User: What is the target, and where does the binder sit on it?

Advisor: The target is the LPP20 lipoprotein from Bacteroidota, possibly just one domain of it. The site runs along an extended stretch near its N-terminus and spreads onto neighbouring strands, loops and a helix. All structures and binding effects here are model predictions, not experimental findings.

User: Here is the target sequence: MKNIYYLLAATSISIATFTACGSSKPLPQGDVEIIVPCSGSNYSTNNEYVRASAMGLSTDMNIAKKKALSSARSEIATAIEAKVKILTEDYISSYQNGENDESKRRFQEMARTVVNRKLNGVRTICEQTMKSPEGNYKVYVAVELANNELLKDIVKNIQEDKTLRTDFEYEKFKKLFEEEMGKTE

And here is the starting design, a 68-residue minibinder: QYIIRSADEARRLAREFAREFGRGGPEEAERVYEFLLAGDLDSLLDFLYASRRRRRAFFDAYDALKRQ

The predicted pose of the binder on its target:
């Protein structure tokens, strides 16, 4: 009974004592070097690329790789779809001529279709495999999609649509596109 | 390539991680601190790759630590 109370009290105090003991004390196993594969500023979303990173785990290396790629592609797809939805809503809300909800729906459906097609252009920019002592494989990946290629395809599809191209304001759309696609969240 | 050379650095990194992570940050940072003290880097990597929010908070925390 008393030992349990002391253990609980020691557990609660341990966090505070680590804070108090700290200055220059070495870690128990010496310096700790941490490598986070396929991550960091070189693999983050920027003004030119939407990027995502993922890890896959399996006893089979090929399965681990497929899991990692599937997860990364799913993450980048979600990010791009969310951004394009906001972009299209912002652009449509700026229409001078309140042409109607049908034109807004048509624009959004076209943009969604282009995004889905463009997700086939997602490229792998990093892949690193690690093996645990237990024999499991961890595959880390980073993937990207170029913002300028997505913009070009959306604009092409707008210009091929007789209804949408009539009032299309390229420079306004491009400005909103660049603002939204460059946001990091 | 992140290098932590002392328990004080680990504690400071955890503090910055909690700030960068936002809501729930102190509880998440405690996990980071424990993994660093134990040298359990495999668990740290699994922890970081469980969400983008964890990875972003970790990188931003380290950058903040090194600017101090």

How do they meet?

Advisor: The binder's short N-terminal strand pairs with the target strand carrying Val32 and Ile34, and four binder helices follow. The third and fourth reach across the target's Val36 towards Tyr140 and Glu75. Each candidate is compared with the incumbent, the best design so far.

User: What does L36Q do?

Advisor: It is predicted to weaken binding greatly. The binder's Leu36, in helix 2, rests against the target's Ile34 and hydrogen-bonds to Gln29 through its backbone. With glutamine, the model finds no reliable binding arrangement, perhaps because a polar amide suits this greasy spot poorly.

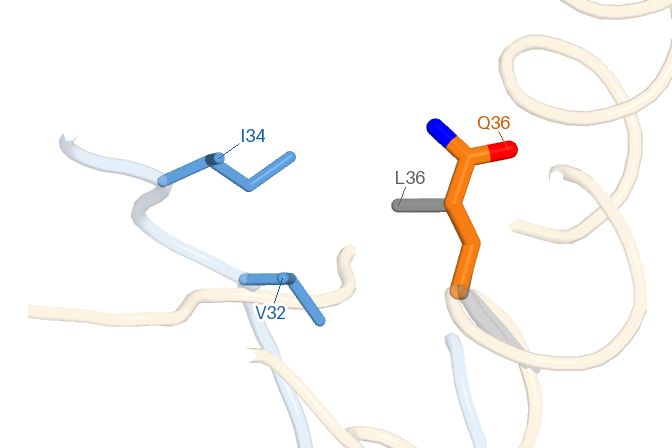
L36Q overlaid on the earlier pose near Val32 and Ile34, with the old side chain gray, the new one orange and target residues blue. Each close-up shows one of several predicted models, with close polar atoms joined by dashes; the text follows the consensus of the predictions, so the two can differ.

User: And A10F+A38D?

Advisor: Predicted affinity decreases sharply. Ala10 in helix 1 has no lasting target contact, and Ala38 in helix 2 only brushes the target's Gln29. The candidate cannot be placed with confidence. Added bulk or charge might disturb the binder's fold, but the contacts do not explain the loss.

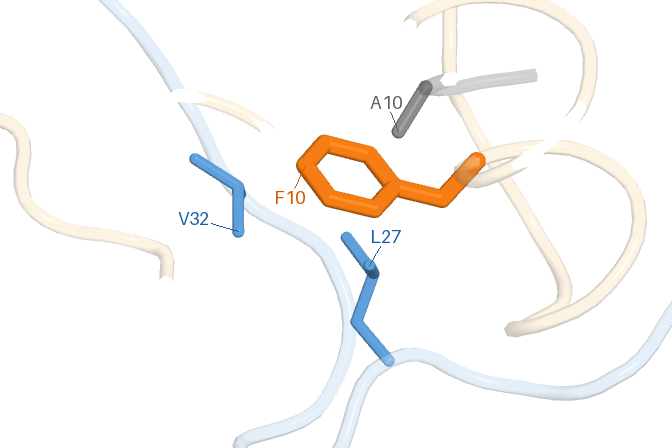
A10F overlaid on the earlier pose, with the target's Leu27 and Val32.

User: How does Y2K+L44A fare?

Advisor: The modelled interaction gets much weaker. Tyr2 on the binder's strand and Leu44 in helix 3 both lie against the target's Ile34, with Tyr2 also pairing backbone to backbone. No dependable pose remains. Stripping hydrophobic cover from Ile34 is a plausible cause, though neither substitution can be singled out.

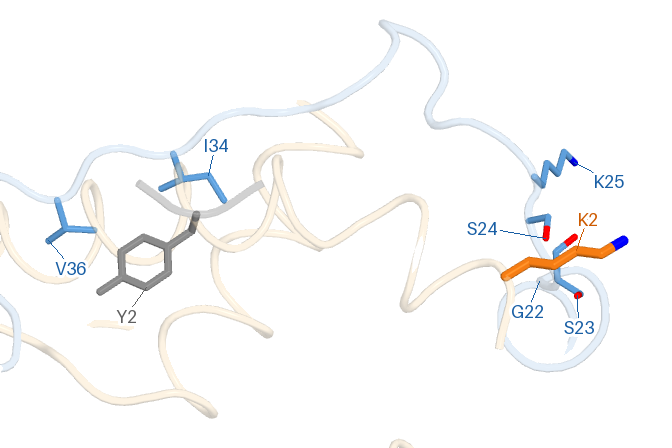
Y2K overlaid on the earlier pose, with target residues including Ile34 and Val36.

User: What about D46K+F59R?

Advisor: This candidate is far less likely to bind, by the model. Asp46 in helix 3 forms a salt bridge with the target's Lys138, while Phe59 in helix 4 covers Val36, Ser39 and Gly40. The placement becomes uncertain. Lysine could repel Lys138, and arginine puts charge where a nonpolar ring sat, so either may contribute.

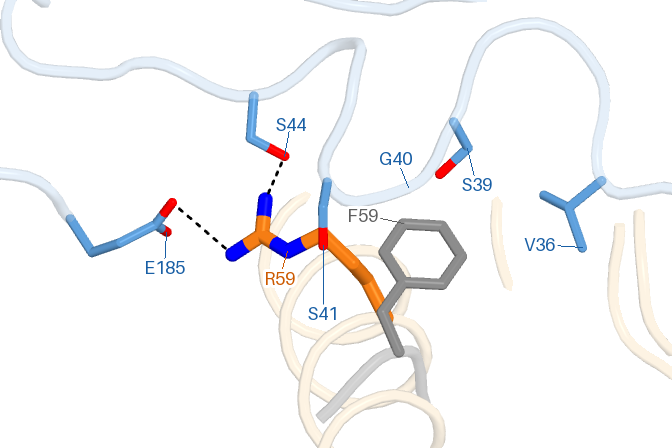
F59R with target residues including Val36, Ser39 and Gly40.

User: What happens with R11Y+R56Y?

Advisor: The pair is predicted to impair binding severely. Position 11 in helix 1 makes no consistent target contact before or after. In helix 4, Arg56 lies against the target's Glu185 and hydrogen-bonds to its backbone, whereas Tyr56 merely grazes Glu75. The binder's Ile3 gains contact with Asp31. These shifts do not reveal which tyrosine is responsible.

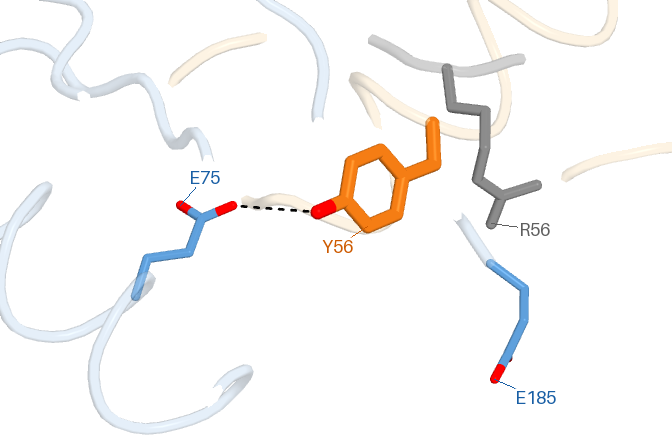
R56Y with the target's Glu75 and Glu185.

User: How about Y2W+L37I?

Advisor: Predicted affinity falls steeply, and the model settles on no convincing complex. Tyr2 normally pairs with and leans on the target's Ile34, while Leu37 in helix 2 skims Leu27, Pro28 and Gln29. Both substitutions keep a hydrophobic character, so shape may matter: tryptophan is larger, and isoleucine branches closer to the backbone.

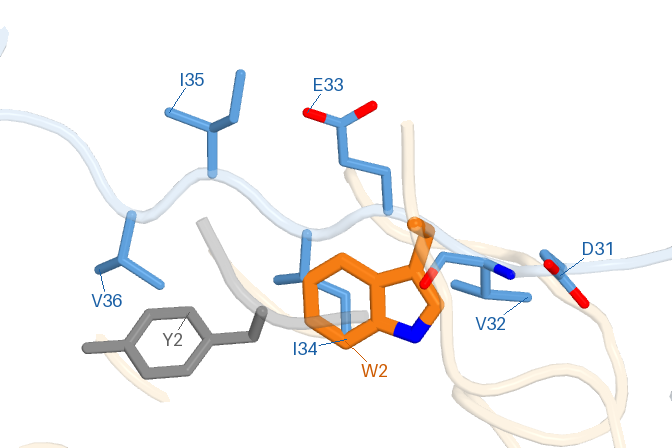
Y2W overlaid on the earlier pose, beside target residues Asp31 through Val36.

User: And L36T+L45Y?

Advisor: Binding is predicted to weaken drastically. Leu36 contacts the target's Ile34, and Leu45 in helix 3 sits against Val36 and Pro37. The candidate has no trustworthy pose. Threonine, like glutamine earlier, makes position 36 more polar, and tyrosine may be too large at 45.

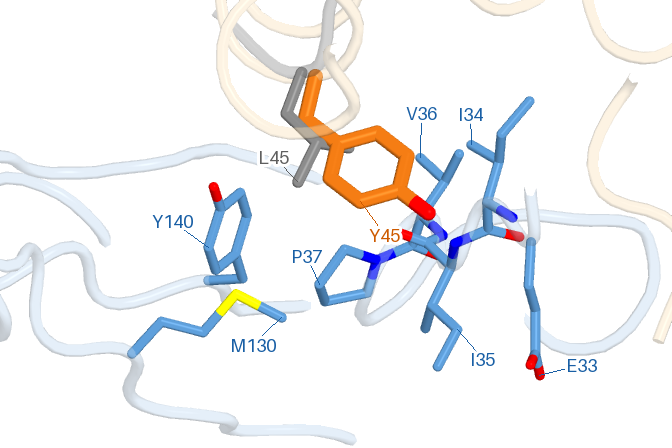
L45Y overlaid on the earlier pose, with target residues including Val36, Pro37 and Tyr140.

User: What does S6F do?

Advisor: It makes the modelled interaction far weaker. Ser6, in the loop between the binder's strand and helix 1, nestles against the target's Ser24. Phenylalanine leaves the docking unresolved, which suggests this turn cannot accommodate a large ring.

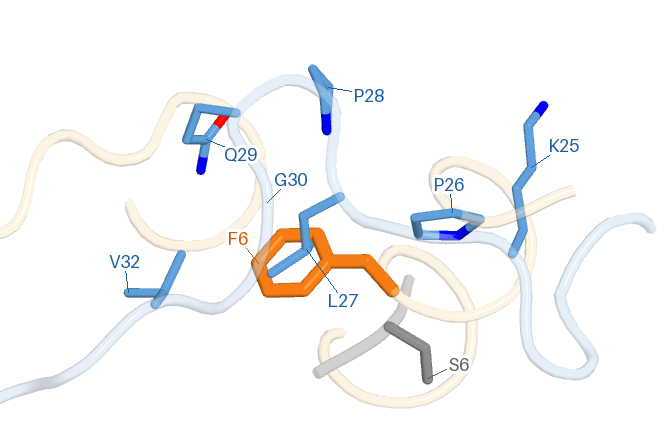
S6F overlaid on the earlier pose, with target residues including Lys25, Pro26 and Leu27.

User: What about R5K+S6M?

Advisor: By the model, binding becomes much less likely. In that same loop, Arg5 touches the target's Asp31 and Ser6 touches Ser24, but the candidate yields no firm pose. Lysine keeps the positive charge, so the phenylalanine result points to bulk at position 6, without ruling out a cost from R5K.

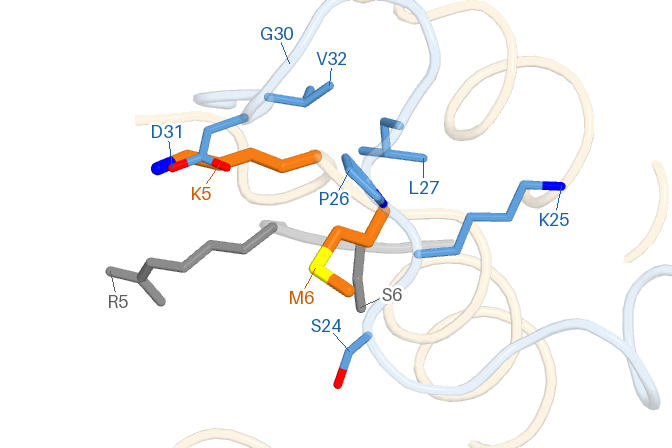
R5K+S6M overlaid on the earlier pose, with target residues including Ser24 and Asp31.

User: How does A7L fare?

Advisor: It is predicted to strengthen binding. Ala7 in helix 1 meets the target's Lys25 through a backbone hydrogen bond. Leu7 keeps that bond and also packs against Lys25, although the binder's Leu36 loses contact with Ile34. Lysine's long carbon stem can partner a hydrophobic side chain, which may explain the gain. This candidate becomes the incumbent.

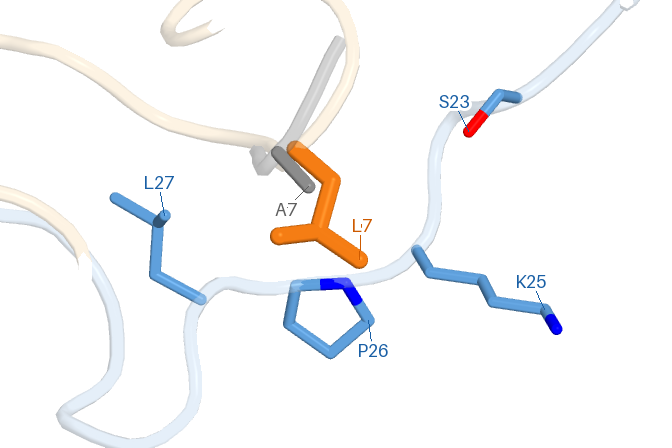
A7L with the target's Ser23, Lys25, Pro26 and Leu27.

User: What happens with L37A+R56Q?

Advisor: Predicted affinity decreases. Ala37 skims the target's Leu27, Pro28 and Gln29 just as leucine does, while Gln56 gives up arginine's contact with Glu185. The binder's Leu36 regains Ile34 and its Arg55 gains a salt bridge to Glu75, but Leu7 stops packing on Lys25. That last loss may matter, though it cannot be assigned to either substitution. The incumbent stays.

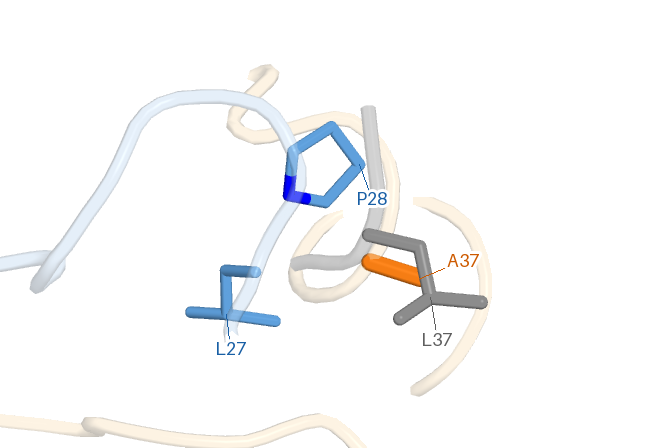
L37A with the target's Leu27 and Pro28.

User: And L45V+R56Q?

Advisor: The modelled interaction gets stronger. Leu45 lies against the target's Val36 and Pro37, whereas the smaller Val45 meets Tyr140, a good nonpolar partner. Gln56 again has no persistent target contact, and the binder's Leu36 returns to Ile34. Since R56Q also appears in the previous, weaker candidate, valine is a tempting explanation, but neither substitution is seen alone. Both join A7L in the new incumbent.

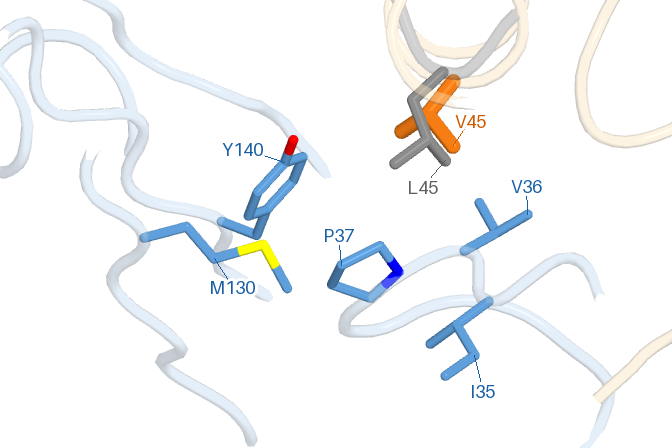
L45V with target residues including Val36, Pro37 and Tyr140.

User: What does I3R+R55E do?

Advisor: It is predicted to impair binding heavily. Ile3 on the strand rests on the target's Glu33. Arg55 in helix 4 hydrogen-bonds to the backbone of Ser53 and forms a salt bridge with Glu75. No credible arrangement survives. Glutamate at 55 would face a like charge, while arginine at 3 might favor the strand less than isoleucine does.

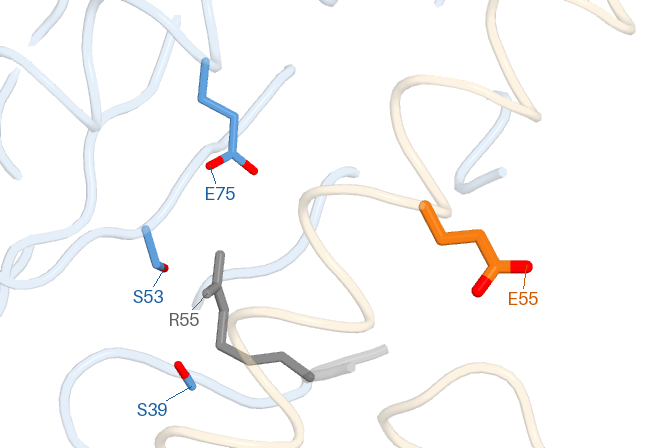
R55E overlaid on the earlier pose, with the target's Ser39, Ser53 and Glu75.

User: How about L41A+Y49F?

Advisor: Predicted affinity drops a long way. Both positions are in helix 3. Leu41 touches the target's Val32, and Tyr49 sits among Val36, Ser53, Ala54, Met55 and Tyr140, hydrogen-bonding to Ser39 and the backbone of Pro37. The candidate cannot be positioned reliably. Phenylalanine lacks the hydroxyl for those bonds, and alanine offers less hydrophobic surface.

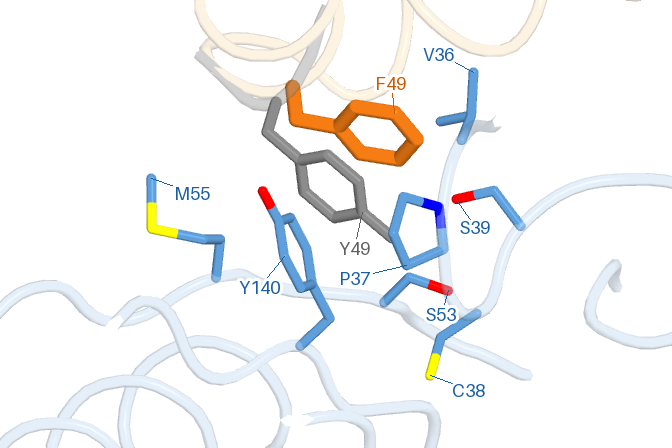
Y49F overlaid on the earlier pose, with target residues including Pro37, Ser39 and Tyr140.

User: And L41A alone?

Advisor: Predicted binding is essentially unchanged. Ala41 contacts the target's Ile34 instead of Val32. The binder's Leu36 shifts from Ile34 to Val32, apparently compensating, and its Phe58 loses Ile34. This implicates Y49F in the previous drop, alone or in combination with L41A. The incumbent stays.

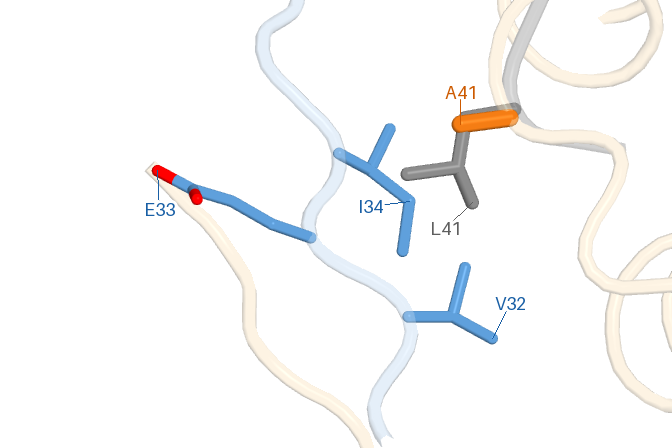
L41A with the target's Val32, Glu33 and Ile34.

User: Which design comes out best overall?

Advisor: The one carrying A7L+L45V+R56Q, which is predicted to bind far better than the start and has a confidently modelled interface.

Its sequence is: QYIIRSLDEARRLAREFAREFGRGGPEEAERVYEFLLAGDLDSLVDFLYASRRRRQAFFDAYDALKRQ

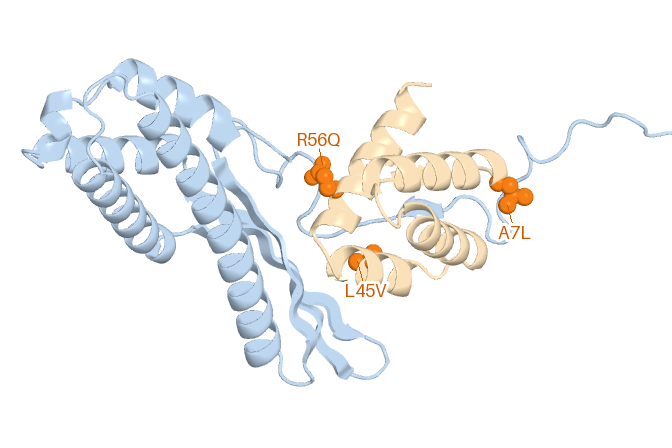
The final complex, with the target pale blue, the binder pale orange and the side chains that differ from the start as orange spheres.

User: So what does this target want from a binder?

Advisor: The predictions favor a strand that pairs with the target's Val32 and Ile34, with hydrophobic cover over Ile34 from the binder's Tyr2, Leu36, Leu44 and Phe58. They favor a small residue at binder position 6 and leucine at 7, against the target's Lys25.

Further along, they favor a compact nonpolar residue at 45 beside the target's Tyr140, Phe59 over the target's Val36, and tyrosine at 49, whose hydroxyl appears important. The best design also keeps complementary charges: its Arg5 meets Asp31, Asp46 meets Lys138, and Arg52 and Arg55 meet Glu75. Position 41 tolerates alanine, and 56 need not touch the target.

The predictions argue against bulk at 6, polar residues at 36 and removing the hydroxyl at 49. Lysine or tryptophan at 2, tyrosine at 45, arginine at 59 and charge reversals at 46 or 55 also look risky, though each is seen only alongside another substitution.